# Nanobody swaps against a Methylobacter DUF4398 domain-containing protein

Target, the DUF4398 domain-containing protein: MTHEYQPFKPFKALLLLSAVSMLGGCGGHPPIDKISAAEQALNQANLTEGDTYAPLEMRVAQDKLNQAKAAMNNEEYEKAAALADEASVNAELAAVKADSARTTNKLDGLKRSIDSLRHELGMKMQPSQQK

Starting nanobody, numbered sequentially along its chain: QVQLQESGGGLVQPGGSLRLSCAASGSIFSIKAMGWYRQTPGNQRELVATINRNGNTKYADSLKGRFTISRENAENTVYLQMNSLKPEDTAIYYCKYIITDYAGYWVSYWGQGTQVTVSS

Backbone model:
């Protein structure tokens, strides 16, 4: 069954790539800057303990980075660039999750400190009976 | 396969200085970054300073100007020079290395920690 499938769904995907595909080197340029940026993002996320607080995102970022390097070795430069971008996004997500976890841990510690003070004040204001 | 050895901690008076070192040994293929962290009892570990493969450094905001991270590539060693020490700097200090294994994955190694105590 042939239907009018081909114009729209592949056309959306192709829109992201169509402006550049007409150049002589149809595979584009080696995405060295994107791979370097992904390495830097992964480095930064690890140094802020992304490996501790966001281990899934760190592993996905590492997998995507390794896949980007393999695609670059096969001269699949558009694929390598997309994989490097995915690595960067996952590394940046890992860094954000690590920041959030550290902030949450600080907040929980402050809440426990406040609760301890309230309990001490409550005991001093109600010295008669306690449970 | 990788072992970290920290040294240089101890007891020091306020205003004093210490230099921490952390040497890595074993099967080291590629060092991506190194860092120093510290932890006080009952609190989460916090970042102090990092240095990457390119020599770029980063410091916790509250510590700028008093602490300096540096590295010795030939000996796989990272240092933390700590000047103008305050009682608030009392903590266990840990080094961390990020090393690429032979399969291309990044592996983190932690030192055992060295105690720094700043008191009069």
């Amino acid at each position: 069954m042939t239907h009018e499938y081909q114009p729209f769904k592949p056309f959306k995907a192709l829109l992201l790539l169509s402006a550049v595909s007409m150049l002589g080197g149809c595979g584009g340029h080696p995405p060295i800057d994107k791979i370097s940026a992904a390495e830097q993002a992964l480095n930064q996320a690890n140094l802020t303990e992304g490996d501790t607080y966001a281990p899934l995102e760190m592993r996905v970022a590492q997998d995507k980075l390794n896949q980007a390097k393999a695609a670059m070795n096969n001269e699949e430069y558009e694929k390598a660039a997309a994989l490097a971008d995915e690595a960067s996004v996952n590394a940046e997500l890992a860094a954000v999750k690590a920041d959030s976890a550290r902030t949450t841990n600080k907040l929980d510690g402050l809440k426990r400190s406040i609760d301890s003070l309230r309990h001490e004040l409550g005991m001093k204001m109600q010295p008669s009976q306690q449970k | 396969q990788v072992q970290l050895q920290e040294s240089g901690g101890g007891l020091v008076q306020p205003g004093g200085s210490l230099r921490l070192s952390c040497a890595a040994s074993g099967s080291i293929f590629s060092i991506k970054a190194m860092g120093w962290y510290r932890q006080t009892p009952g609190n989460q570990r916090e970042l102090v300073a990092t240095i990457n493969r390119n020599g770029n450094t980063k410091y916790a905001d509250s510590l700028k100007g008093r602490f300096t991270i540096s590295r010795e590539n030939a000996e796989n060693t990272v240092y933390l020079q700590m000047n103008s020490l305050k009682p608030e700097d009392t903590a266990i200090y840990y080094c961390k290395y990020i090393i690429t294994d032979y399969a291309g994955y990044w592996v983190s190694y932690w030192g055992q920690g060295t105690q720094v105590t700043v008191s009069s």

All structures and binding effects here came from computational prediction, not laboratory experiments.

## K32I, Y102R and W106S

The predicted binding call for K32I, Y102R and W106S was a large loss, with no reliable pose. In CDR3, W106 had rested against target L42, N43 and Q62, a surface serine could hardly cover. CDR1's K32 had only grazed the target and CDR3's Y102 had no stable contact, but no swap was isolated.

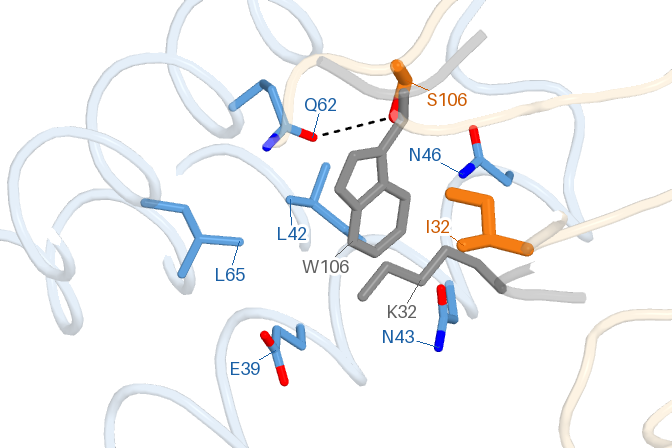
W106S and K32I near target E39, L42, N43 and Q62, with old side chains gray, new ones orange and target residues blue. In every panel, a dashed line is a polar contact in that particular model; the text follows the consensus of the predictions, so the two can differ.

## I98V

Introducing I98V in CDR3 raised predicted binding, and this mutant became the parent sequence. Isoleucine had pressed against target N46, whereas valine only brushed it. The smaller side chain may have eased crowding.

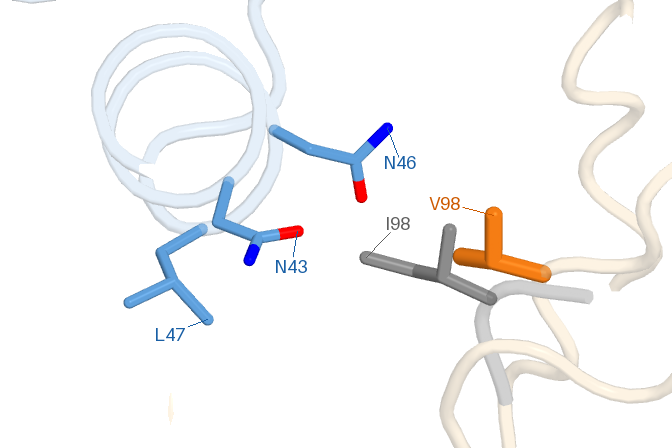
I98V beside target N43, N46 and L47.

## N52Q and W106Q

N52Q with W106Q roughly tied the parent sequence in predicted binding and was not kept. In CDR2, N52 had lacked stable contacts, while the longer Q52 hydrogen-bonded to target N43, Q44 and the Q40 backbone. Q106 stayed against target L42 and hydrogen-bonded to N43 and N46. Possibly offsetting this, binder K58 lost target Q44 and L47.

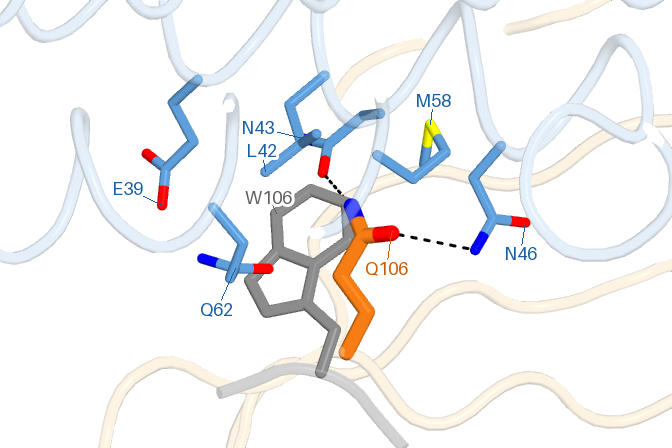
W106Q among target L42, N43, N46 and Q62.

## T50I and K96Q

With T50I and K96Q, the modelled complex was far weaker and had no dependable pose. CDR2's T50 had lain against target L47. CDR3's K96 had hydrogen-bonded to target N46 and formed a salt bridge with D51. Neutral glutamine could not supply that bridge, a plausible but unisolated cause.

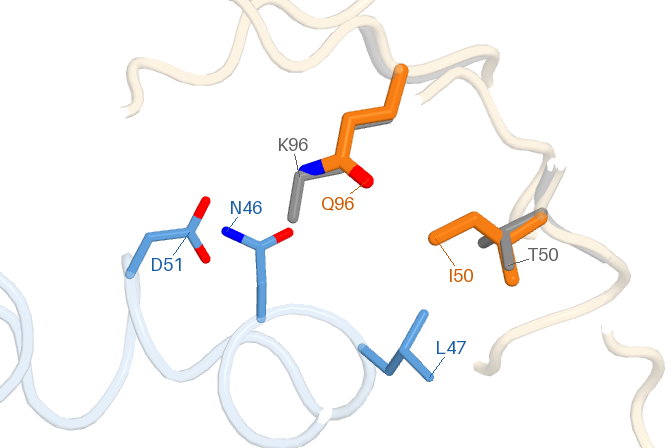
K96Q and T50I, overlaid on the earlier pose, near target N46, L47 and D51.

## Y105S

The computed outcome of Y105S in CDR3 was a large loss of binding, with no trustworthy pose. Tyrosine had leaned on target Q62 and D63 and hydrogen-bonded to D63. Serine retained a hydroxyl but presumably lacked the ring's reach and surface.

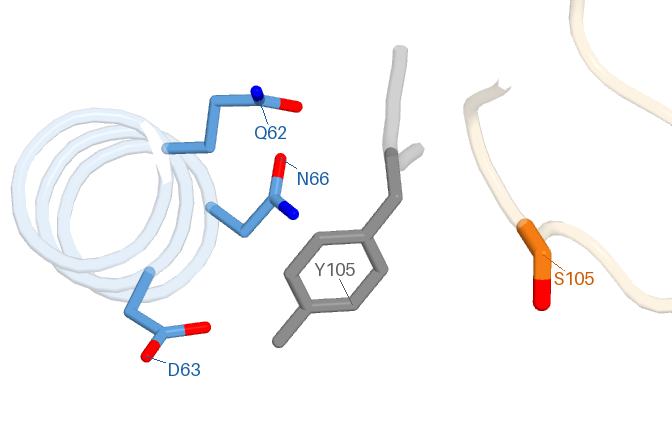
Y105S, overlaid on the earlier pose, near target Q62, D63 and N66.

## N52Q, K58S and W106Q

Against the parent sequence, N52Q, K58S and W106Q raised predicted affinity, and all were carried forward. Both glutamines again hydrogen-bonded to the target's amide-rich helical surface. Only K58S, in CDR2, separated this mutant from the earlier tie, so it tipped the balance. Serine kept the hydrogen bond to target Q44 that lysine had lost there, suggesting that a short side chain fitted better alongside Q52.

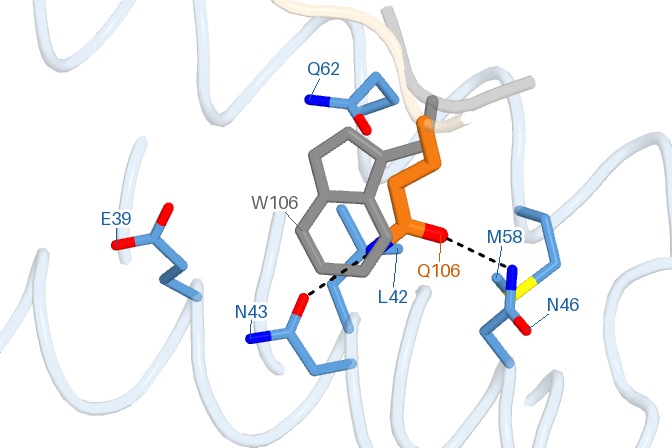
W106Q among target L42, N43, N46 and Q62.

## Y105S

The predicted call for Y105S on the new parent sequence was a large loss. Tyrosine's contacts with target Q62 and D63 disappeared, and serine made no lasting ones. Neighboring binder G104 also lost its backbone hydrogen bond to target Q62, suggesting that the ring steadied this stretch of CDR3.

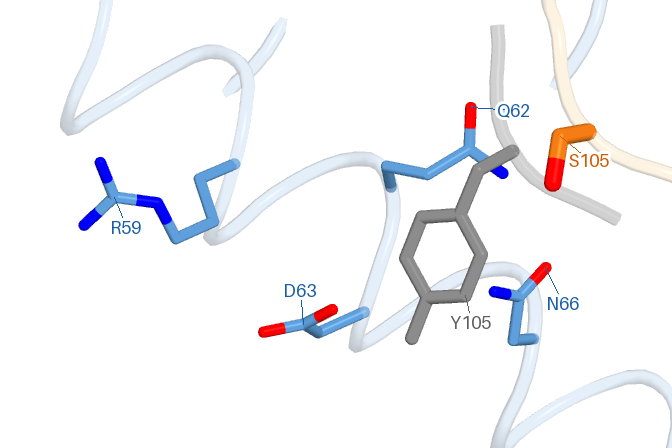
Y105S near target R59, Q62, D63 and N66.

## N56Y and Y102R

Introducing N56Y and Y102R improved predicted binding, giving the next parent sequence. In CDR2, Y56 replaced asparagine's hydrogen bond to target Q40 with packing against it, and binder S108 regained a hydrogen bond to target D51. Position 102 made no stable contact before or after. The ring's broader surface may have helped, but the swaps were not separated.

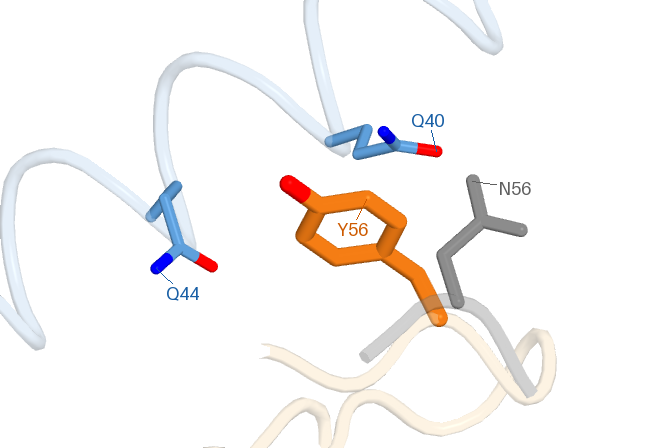
N56Y beside target Q40 and Q44.

## G104T and S108D

G104T with S108D, both in CDR3, fell far behind the parent sequence in predicted binding and found no convincing pose. The G104 backbone had hydrogen-bonded to target Q62 and N66, and S108 to target N46 and D51. Threonine may have strained the loop, while aspartate would have faced D51's like charge.

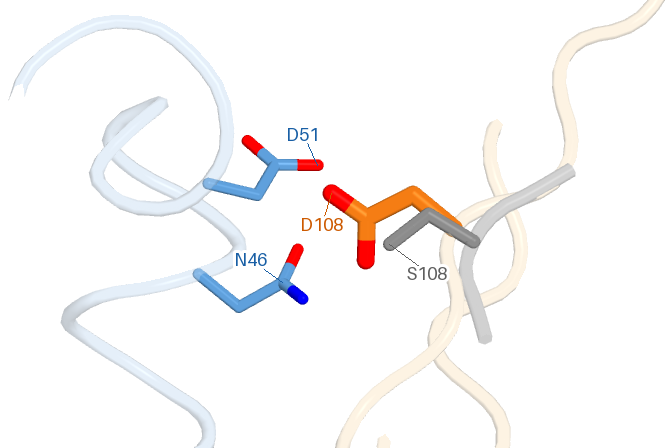
S108D, overlaid on the earlier pose, near target N46 and D51.

## V98Y and Q106L

With V98Y and Q106L, the modelled complex was much weaker, and its pose was uncertain. V98 had nestled against target N46 and L47, where tyrosine was probably too bulky. Leucine could not reproduce Q106's side-chain hydrogen bonds to target N43 and N46. Either swap could have been responsible.

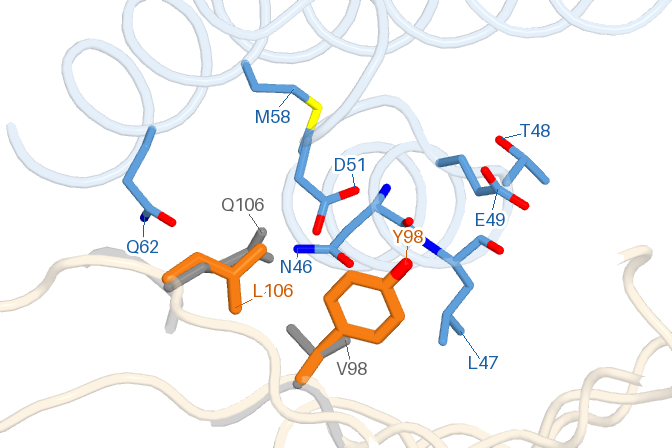
Q106L and V98Y, overlaid on the earlier pose, near target N46, L47 and Q62.

## S108K

The predicted outcome of S108K was a large loss of binding. Lysine formed a salt bridge with target D51, but serine's hydrogen bond to target N46 vanished, as did one from binder K96 to N46. Complementary charge apparently could not compensate for disturbing this compact polar network.

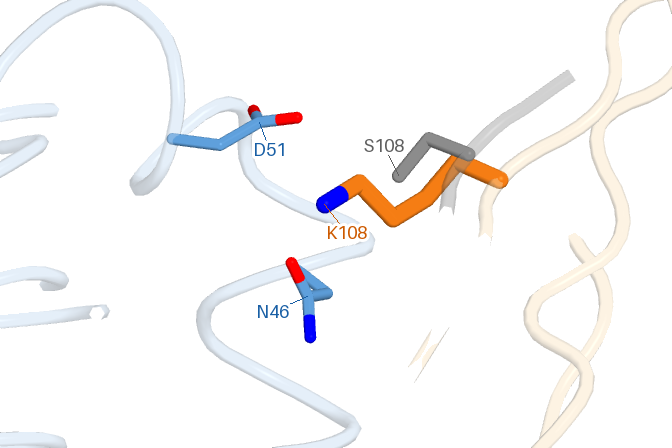
S108K beside target N46 and D51.

## Y56N and V98A

Relative to the parent sequence, Y56N and V98A lowered predicted affinity. N56 exchanged packing for a hydrogen bond to target Q40, and A98 still met target N46 but no longer L47. Both swaps removed contact surface, so either may have contributed.

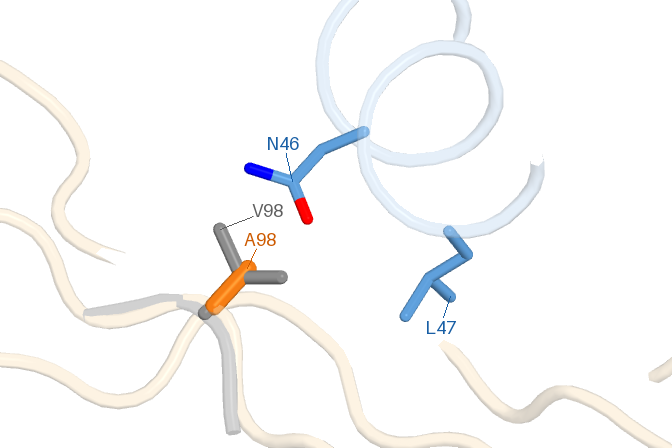
V98A beside target N46 and L47.

## Q52N

The computed binding call for Q52N was a large loss. Glutamine had hydrogen-bonded to target N43, Q44 and the Q40 backbone, while asparagine held no stable contact. Binder A33 and T50 also lost contacts. With the same amide on a chain one carbon shorter, reach was the likely problem.

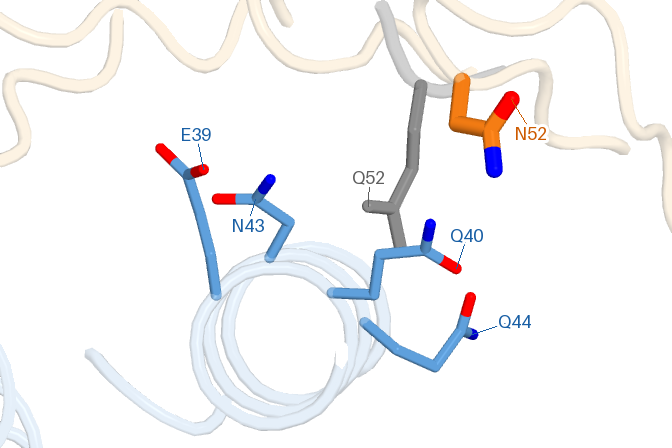
Q52N near target Q40, N43 and Q44.

## K32N and A33Q

Introducing K32N and A33Q in CDR1 sharply lowered predicted binding. K32 had formed a salt bridge with target E39, despite lying near target K69, whereas N32 hydrogen-bonded to target N43. A33 had fitted against target N43 and L47, which Q33 only skimmed, and binder Q52 lost target Q40. Lost charge, added bulk or both may have unseated this region.

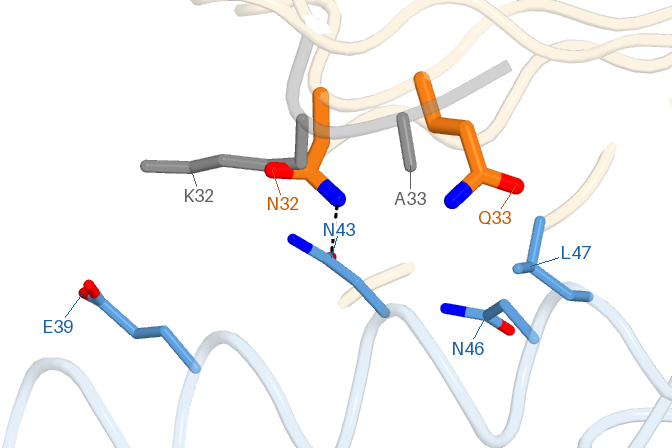
A33Q and K32N near target E39, N43 and L47.

## A33Y, V98I and Y105W

A33Y, V98I and Y105W left a large predicted binding advantage to the parent sequence. The pose shifted, and Y33 and I98 made only glancing contacts where smaller residues had sat snugly against target L47. W105 lay along target R59, Q62 and D63 but lacked tyrosine's hydrogen bond to D63. Their combined bulk may have displaced the binder.

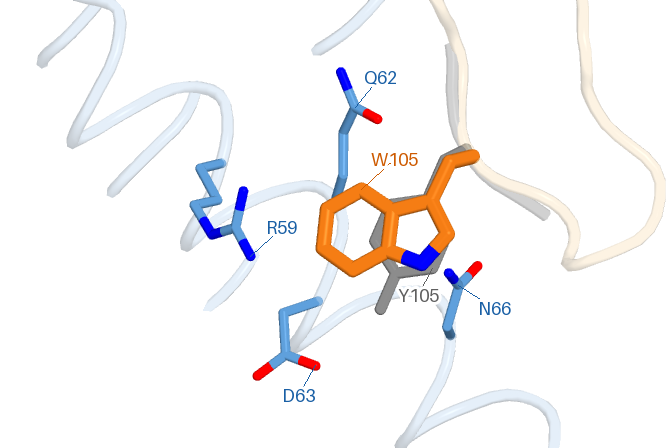
Y105W beside target R59, Q62 and D63.

## M34I

With M34I in CDR1, the modelled complex was about as tight as before, and the swap was not kept. Both side chains only grazed target L47, which probably left little to gain or lose.

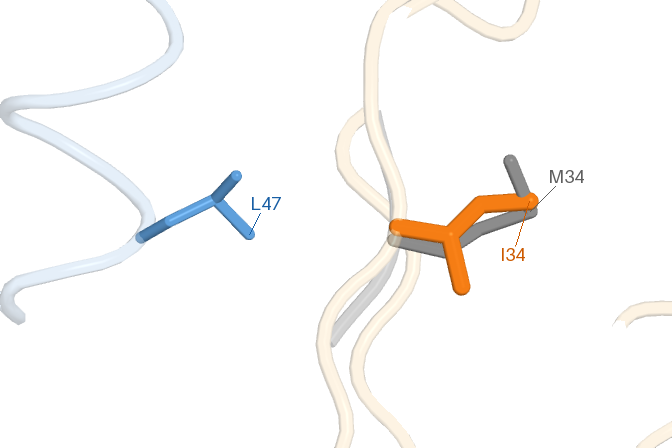
M34I near target L47.

## G104K and S108L

The predicted outcome of G104K and S108L was a large loss of binding. K104 merely brushed target N66, without glycine's backbone hydrogen bonds to Q62 and N66. L108 touched target N46 and D51 but could not replace serine's hydrogen bonds, and binder K96 lost one to N46. Both swaps plausibly disrupted polar contacts.

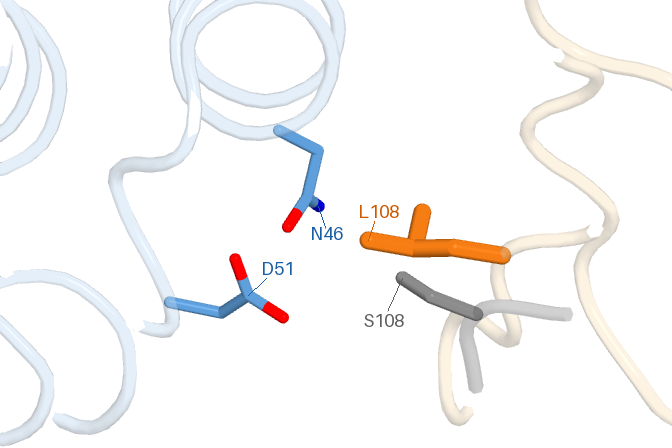
S108L beside target N46 and D51.

## The final design

The best design carried N52Q, N56Y, K58S, I98V, Y102R and W106Q. It was predicted to bind far better than the start, with a confidently modelled interface.

Final sequence: QVQLQESGGGLVQPGGSLRLSCAASGSIFSIKAMGWYRQTPGNQRELVATIQRNGYTSYADSLKGRFTISRENAENTVYLQMNSLKPEDTAIYYCKYVITDRAGYQVSYWGQGTQVTVSS

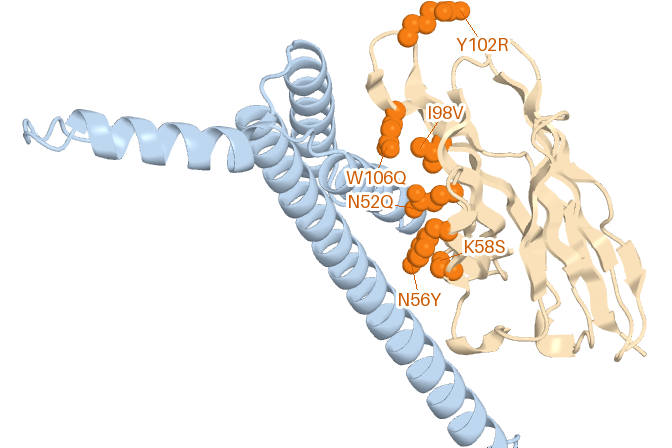
The final complex, with the target pale blue, the binder pale orange and side chains differing from the start as orange spheres.

## What the target wanted

The predictions favored polar side chains of the right length along the target's helical surface. Single swaps supported binder Q52 reaching target Q40, N43 and Q44, small S108 bonding to target N46 and D51, and aromatic Y105 meeting target R59, Q62 and D63. Valine beat isoleucine at binder position 98, beside target N46 and L47, and short, polar S58 suited target Q44 once Q52 and Q106 were present.

Evidence from combined swaps was less certain. It favored positive K96 opposite target D51, positive K32 opposite target E39, a small A33 against target N43 and L47, and G104 with its backbone free to approach target Q62 and N66. Binder Y56 against target Q40 and the amide of Q106 against target N43 and N46 were also part of the favored design.

The predictions argued against shortening binder residues 52 or 105 and, more tentatively, against bulk at 33, 98 or 104. They also disfavored every tested replacement for S108, even the lysine that gained a salt bridge.